The binder covers a surface of Immunity protein 74, from Bacteroidota, that is made of an exposed strand edge, the end of a helix and several neighbouring loops. It is an 83-residue minibinder that lays one of its own strands along that edge and rests helices against the loops. All structures and binding changes described here are computed, not measured in the lab.

Target: MKITGTRSYILVEFDYRTIKIAGELTTTPAFYAYINSIKNWEPPYENMEVTNKEIEEIIKKVTEYNNPAFPIYFE

Starting binder: MSVEERLRLLEERAKNNPSLRFLYLFVKAMVNGSEISKVKFGEGREFVFSRDDVLDLFEEMIESGNSDEDIDRFFEIFLEGYQ

Predicted structure:
């Protein structure tokens, strides 16, 4: 699972699609991702919604592989 | 406000705290060295920051009133991941 990001969002590669998740990078440091920002896949799959089951799996995989020096949390 | 003006103000705010001074020097090098900075936070996790993002983070570090230990830890994590 590849994750790229910036101060205000992360891009999580999940299977053959990518999801943009809005959030906030803090000086702890940590990234706090907003669960309610998880809506549709990135182009070319933007007409597909991320299901609740997929949201749960994304959260599980991102947090399972967290770097304790720079964790990603979901809220 | 320009990047140069922001750096000058940050230098002044950092001058009396050695931890902030080291972080300032790193921030200055990042901002002057490239329009974007890439920092890796573990395998497969890479963050990309504009000059404004870098300056915003440093300003927030100062404004949050972090301990010297927290500032040093922040600096070490970013330095280790810097590409």

Each trial mutates the working design, the best binder so far, and is compared with it. Mutated residues always belong to the binder.

Trial 1 changes Arg45 to Gln and Phe78 to Glu. This binder is predicted to be far weaker than the working design. Arg45, on the second strand, lies against target Ile3 and hydrogen-bonds to target Val62, Tyr65 and Asn66. Phe78, on the fourth helix, covers target Pro29. The variant has no reliable placement, and either the shorter reach or the new charge could be responsible.

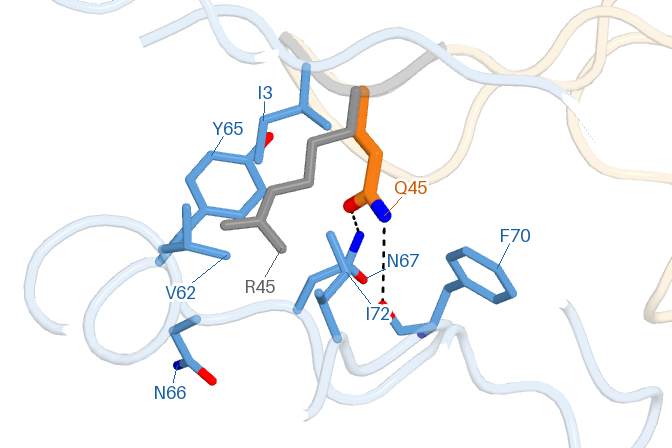
Arg45 to Gln near target Ile3, Val62, Tyr65 and Asn66, with the old side chain gray, the new one orange and target residues blue. The close-ups each come from a single predicted structure, whose polar contacts are dashed; a bond that most other predictions lack is treated as absent in the text.

Trial 2 changes Phe47 to Tyr and Asp56 to Gln. Predicted binding worsens sharply. Phe47, on the second strand, sits among target Gly5, Thr6, Ile10, Leu25, Phe31 and Phe70, while Asp56, on the third helix, forms a salt bridge with target Arg7. No dependable complex emerges, and the pair cannot separate the added hydroxyl from the lost charge.

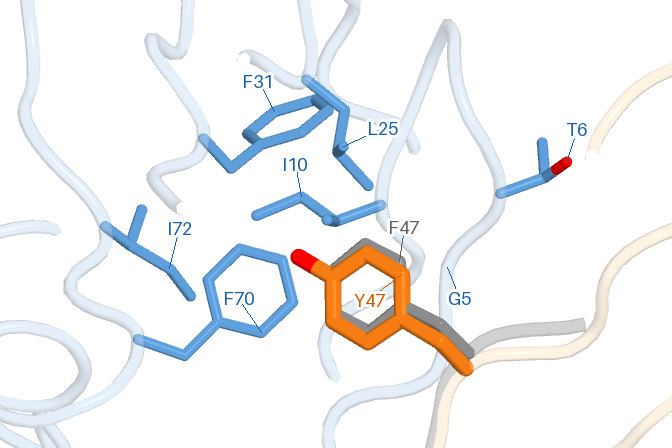
Phe47 to Tyr among target Gly5, Ile10, Leu25, Phe31 and Phe70.

Trial 3 changes Phe41 to Gln and Leu57 to Ala. Set against the working design, the variant is modelled as a much weaker binder. Phe41, on the first strand, meets target Phe70, and Leu57, on the third helix, meets target Leu25. Both mutations remove nonpolar surface, which may explain why the binder's position becomes uncertain.

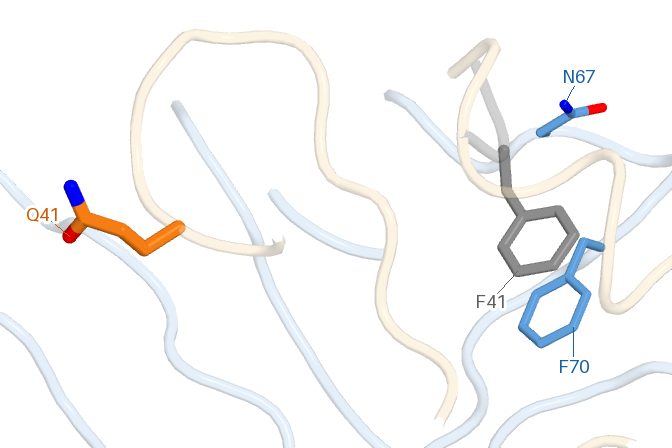
Phe41 to Gln, overlaid on the working design's pose, beside target Asn67 and Phe70.

Trial 4 changes Gly44 to Ala and Phe47 to Val. Affinity is estimated to be far lower. Gly44, in the loop between the strands, pairs its backbone with target Ile3. Valine is probably too short to fill the space of Phe47, but with two mutations and no trustworthy pose, the cause stays open.

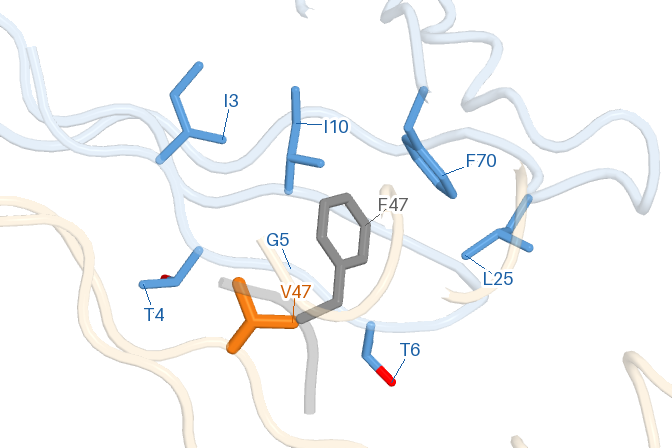
Phe47 to Val, overlaid on the working design's pose, near target Gly5, Ile10, Leu25 and Phe70.

Trial 5 changes Gly42 to Ser and Gly44 to Asn. Predicted binding is improved, and both mutations enter the working design. Gly42, on the first strand, only grazes target Asn67, and Ser42 makes no lasting contact. Asn44 keeps the backbone bond to target Ile3, while binder Arg45 gains contact with target Ile72. Replacing flexible glycines may steady the hairpin, though neither mutation can be credited alone.

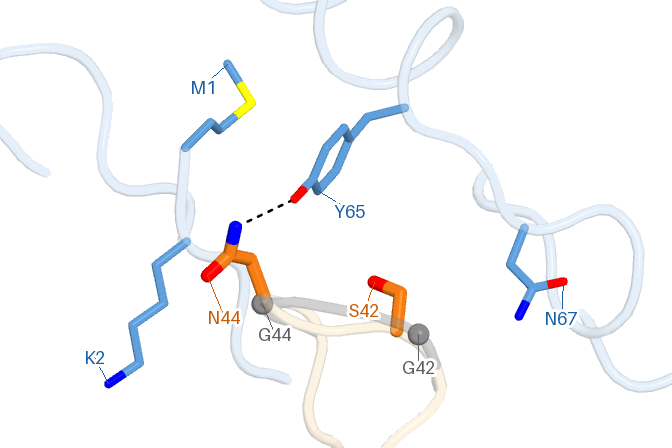
Gly42 to Ser and Gly44 to Asn near target Met1, Lys2, Tyr65 and Asn67.

Trial 6 changes Leu57 to Ser. This binder is predicted to be much weaker, so leucine stays. Serine trades the contact with target Leu25 for a hydrogen bond to target Arg7. Binder Phe47 also loses Leu25, and binder Asp56 loses its salt bridge. A small polar group seems a poor substitute for hydrophobic cover here.

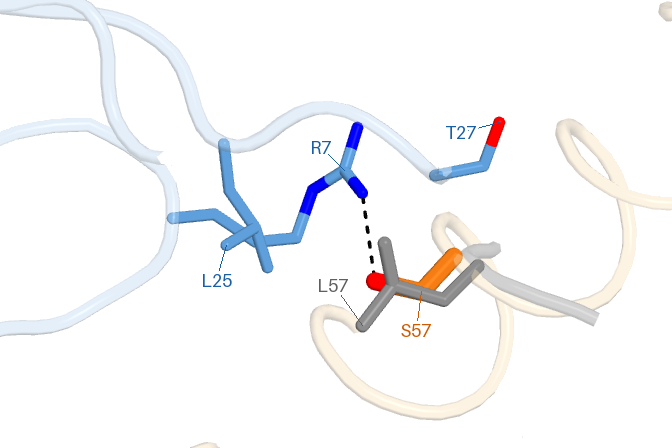
Leu57 to Ser beside target Arg7, Leu25 and Thr27.

Trial 7 changes Phe41 to Ile. Modelled binding improves, and Ile41 is carried forward. Like phenylalanine, it touches target Phe70 and hydrogen-bonds through its backbone to target Asn67. Nearby, binder Arg45 gains target Val62 but loses Ile72 and its bond to the Tyr65 backbone. Binder Ile77 gains target Phe70, and Phe47 loses target Leu25. These mixed shifts offer no clear explanation, though β-branched isoleucine generally suits a strand.

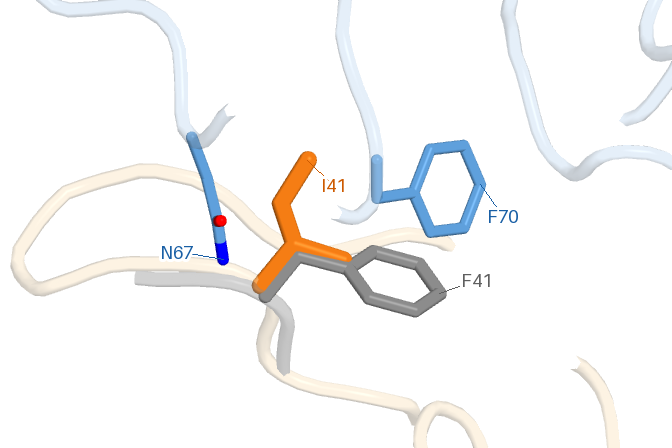
Phe41 to Ile beside target Asn67 and Phe70.

Trial 8 changes Arg45 to Ile. Set against the working design, the variant is a weaker binder in the prediction. Arginine lies along target Ile3, Val62 and Tyr65 and hydrogen-bonds to Asn66 and the Val62 backbone. Isoleucine touches Ile3, Tyr65 and Ile72 but cannot make those bonds. New hydrogen bonds from binder Ser42 and Asn44 apparently fail to compensate, and Phe78 slips off target Pro29 and Phe70.

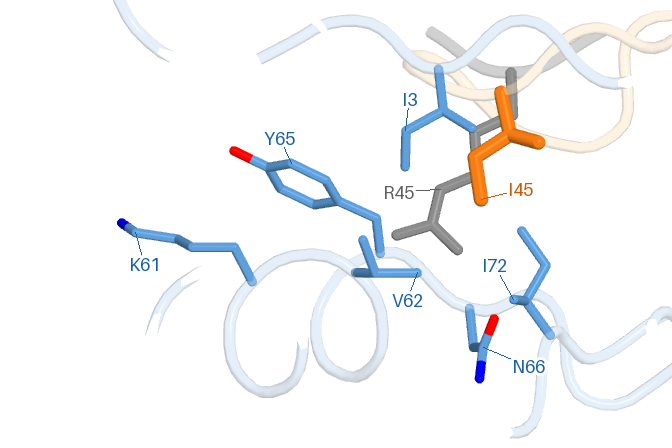
Arg45 to Ile among target Ile3, Val62, Tyr65, Asn66 and Ile72.

Trial 9 changes Ile77 to Val. Affinity is estimated to be close to that of the working design, which keeps Ile77. From the fourth helix, both side chains reach target Pro29, Ala69 and Phe70, so the extra carbon appears to matter little.

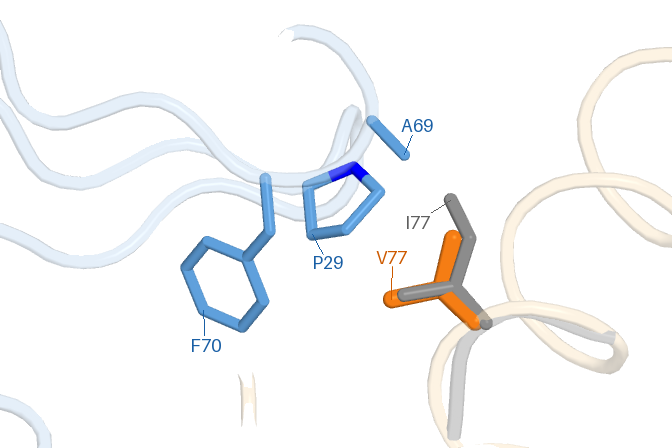
Ile77 to Val against target Pro29, Ala69 and Phe70.

Trial 10 changes Arg45 to Asn. Predicted binding is impaired. Asparagine retains only the contact with target Ile3, giving up Val62, Tyr65 and Asn66. Polarity alone seems insufficient: arginine combines a long stem for packing with a tip that donates hydrogen bonds at a distance.

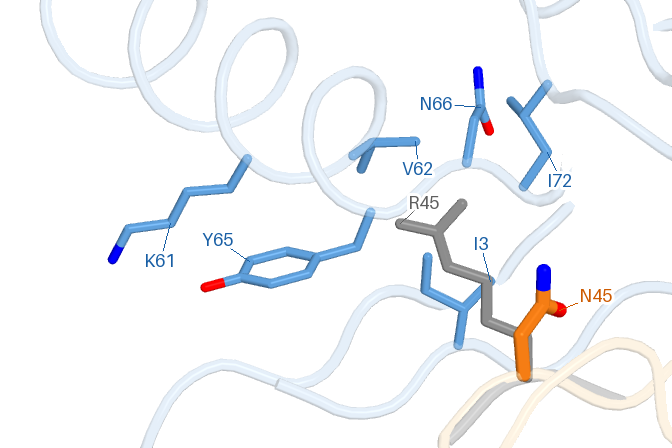
Arg45 to Asn near target Ile3, Val62, Tyr65 and Asn66.

Trial 11 changes Arg45 to Ile and the binder's Asn66 to Met. This binder is predicted to be weaker than the working design. Ile45 again meets target Ile3, Tyr65 and Ile72 without arginine's hydrogen bonds. Binder position 66, in a loop, only brushes target Thr27 with either side chain, and methionine brings no evident rescue.

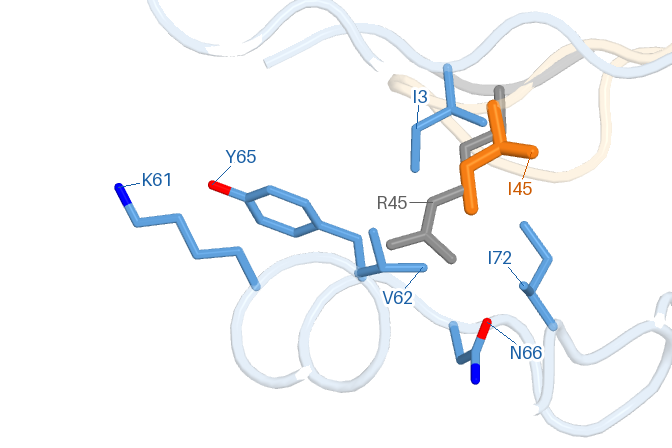
Arg45 to Ile near target Ile3, Tyr65, Asn66 and Ile72.

Trial 12 changes Glu60 to Phe. Computed binding worsens. In the working design, Glu60 on the third helix joins Asp53 and Asp56 in salt bridges to target Arg7. Phenylalanine rests against target Thr27 instead, and binder Phe49 loses touch with Arg7. The charge pairing is probably worth more than the new contact.

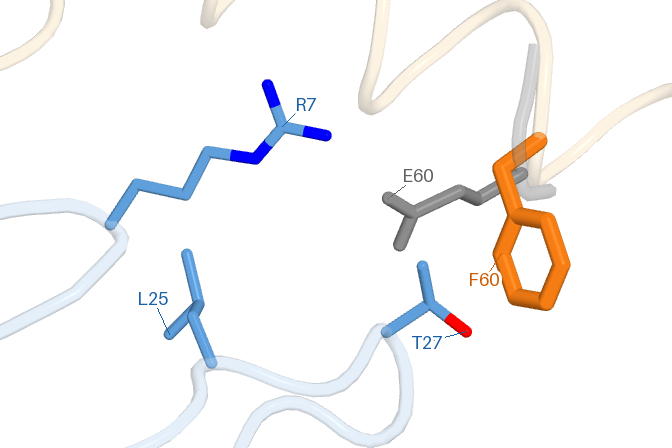
Glu60 to Phe near target Arg7, Leu25 and Thr27.

Trial 13 changes Asp53 to Leu. The variant is modelled as a far weaker binder than the working design. Leucine still touches target Arg7 but cannot form the salt bridge, which suggests that charge matters here beyond simple contact. Farther away, binder Ile77 loses target Phe70 and Phe78 loses target Pro29.

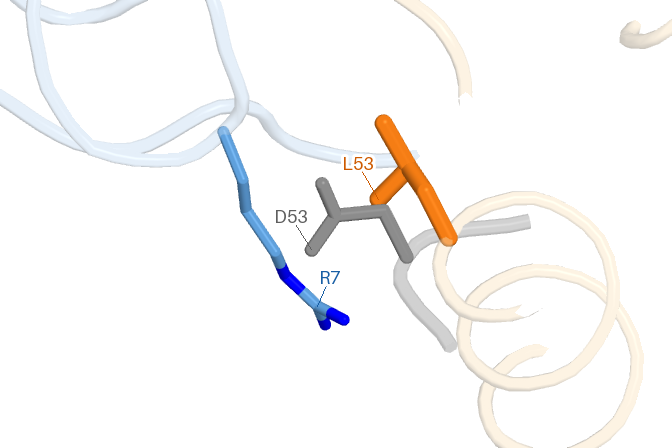
Asp53 to Leu beside target Arg7.

Trial 14 changes Ile77 to Phe. Affinity is estimated to be much lower. The ring keeps target Pro29 and Phe70 but loses Ala69, and neighbouring Phe78 loses both Pro29 and Phe70. Since valine is tolerated, the likely problem is bulk that unseats the fourth helix.

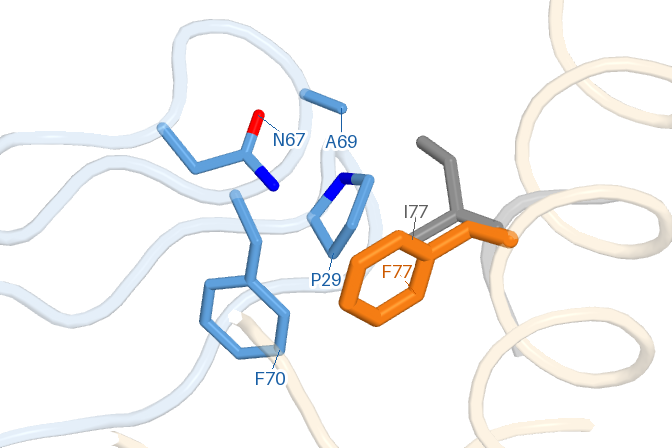
Ile77 to Phe near target Pro29, Ala69 and Phe70.

Trial 15 changes Phe47 to Tyr, this time alone. Predicted binding is severely impaired. Tyrosine keeps target Gly5, Thr6 and Phe70 and picks up Leu25, but loses Ile10 and Phe31. Binder Arg45 also shifts from target Val62 and Tyr65 toward Phe70. The hydroxyl seems to fit poorly in this nonpolar pocket, and may have sufficed to spoil trial 2.

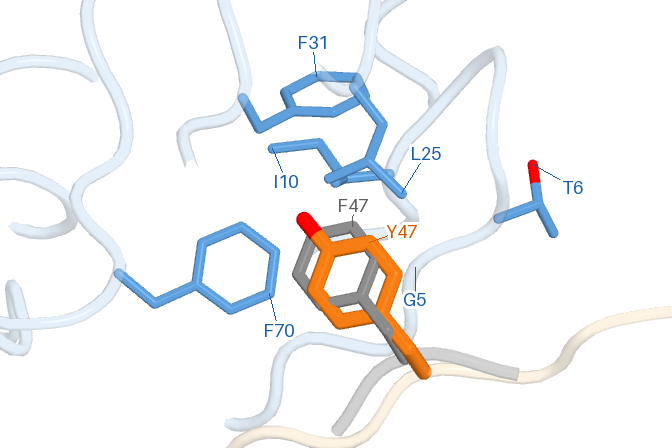
Phe47 to Tyr among target Gly5, Thr6, Ile10, Leu25, Phe31 and Phe70.

Trial 16 changes Phe47 to Thr. This binder is predicted to be far weaker, and it finds no reliable position on the target. Threonine is small and partly polar, so it presumably leaves the pocket by target Ile10 and Phe31 unfilled. Together with tyrosine, it points to a need for both the right size and a nonpolar side chain.

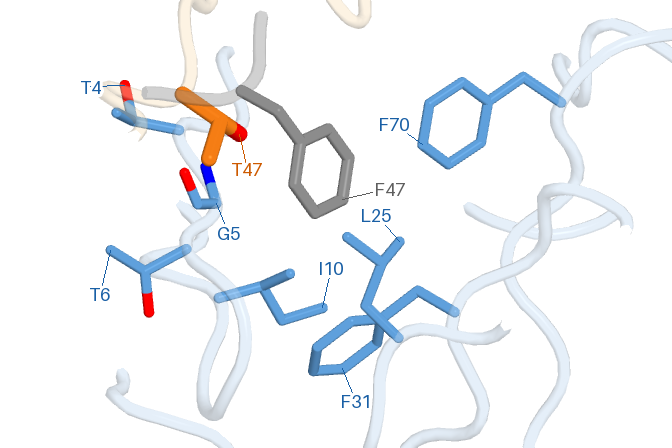
Phe47 to Thr, overlaid on the working design's pose, near target Ile10, Leu25, Phe31 and Phe70.

Trial 17 changes Glu46 to Val and Val48 to Leu. Modelled binding worsens. These second-strand positions keep their backbone bonds, 46 to target Ile3 and Gly5 and 48 to Gly5, and both new side chains add contact with target Thr4. Binder Phe49 loses target Arg7, but the contacts do not clearly explain the decline.

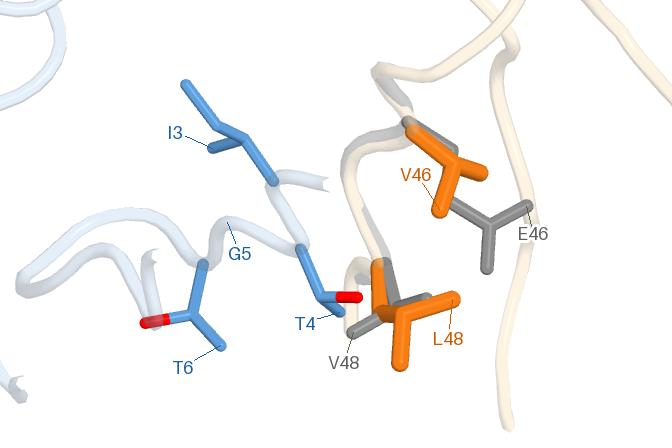
Glu46 to Val and Val48 to Leu along target Ile3, Thr4, Gly5 and Thr6.

Trial 18 changes Phe74 to Gln. Set against the working design, the variant is expected to bind much more weakly. Phe74, on the fourth helix, spans target Thr27 and Pro29, whereas glutamine reaches only Thr27. Aromatic rings stack well against proline, and losing that contact is the likely cost.

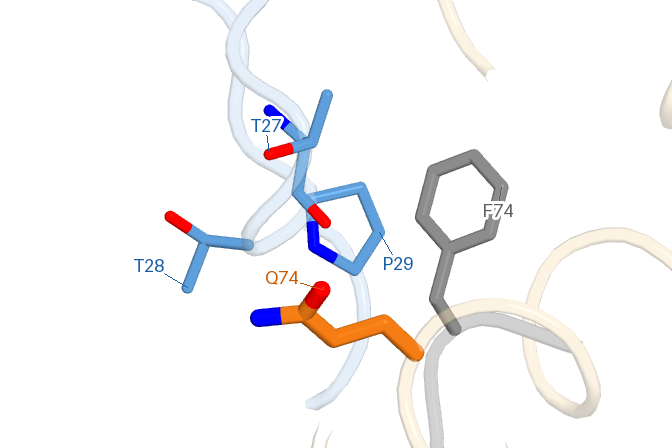
Phe74 to Gln beside target Thr27, Thr28 and Pro29.

Trial 19 changes Arg45 to Ile and Asp53 to Trp. Affinity is estimated to be far lower. Ile45 again forfeits arginine's hydrogen bonds, while tryptophan touches target Arg7 and Leu25 without a salt bridge. The drop exceeds that of Ile45 alone, consistent with trial 13 in suggesting that position 53 needs its charge.

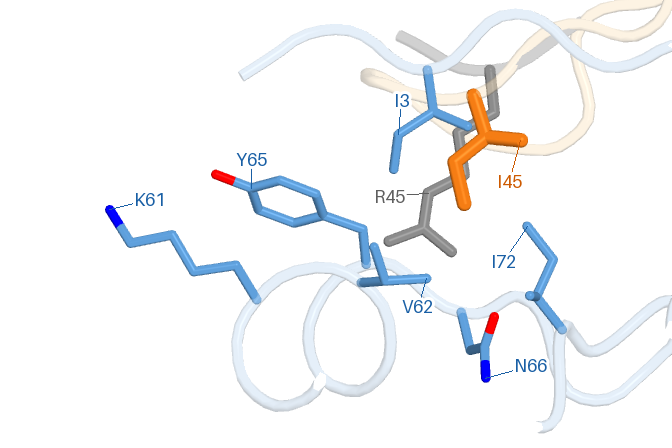
Arg45 to Ile near target Ile3, Val62, Tyr65, Asn66 and Ile72.

The best design overall comes from trial 7 and carries Phe41 to Ile, Gly42 to Ser and Gly44 to Asn. It is predicted to bind far better than the starting binder, with a confidently modelled interface.

Final binder: MSVEERLRLLEERAKNNPSLRFLYLFVKAMVNGSEISKVKISENREFVFSRDDVLDLFEEMIESGNSDEDIDRFFEIFLEGYQ

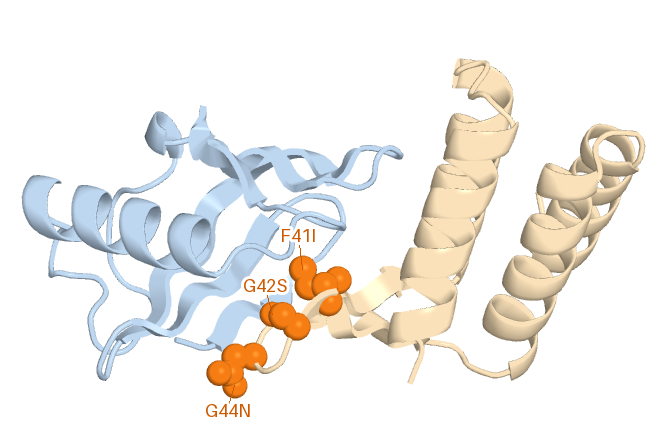
The final complex, with the target pale blue, the binder pale orange and the side chains that differ from the start as orange spheres.

For this target, the predictions favor a strand whose backbone, at binder positions 44, 46 and 48, pairs with target Ile3 and Gly5. That strand needs phenylalanine at 47 for the pocket by target Ile10, Phe31 and Phe70, and arginine at 45 to reach target Val62 and Asn66. In the adjoining hairpin, isoleucine is preferred to phenylalanine at 41, and Ser42 with Asn44 to the two glycines.

On the binder's helices, the predictions favor acidic residues around target Arg7, most clearly Asp53 and also Glu60, with Asp56 never tested alone. They also favor leucine at 57 against target Leu25, phenylalanine at 74 over target Pro29, and a compact isoleucine or valine at 77. The changes to avoid are a hydroxyl or a small side chain at 47, a shorter one at 45, polar replacements at 57 or 74, an aromatic ring at 77, and hydrophobic residues in place of the salt bridges.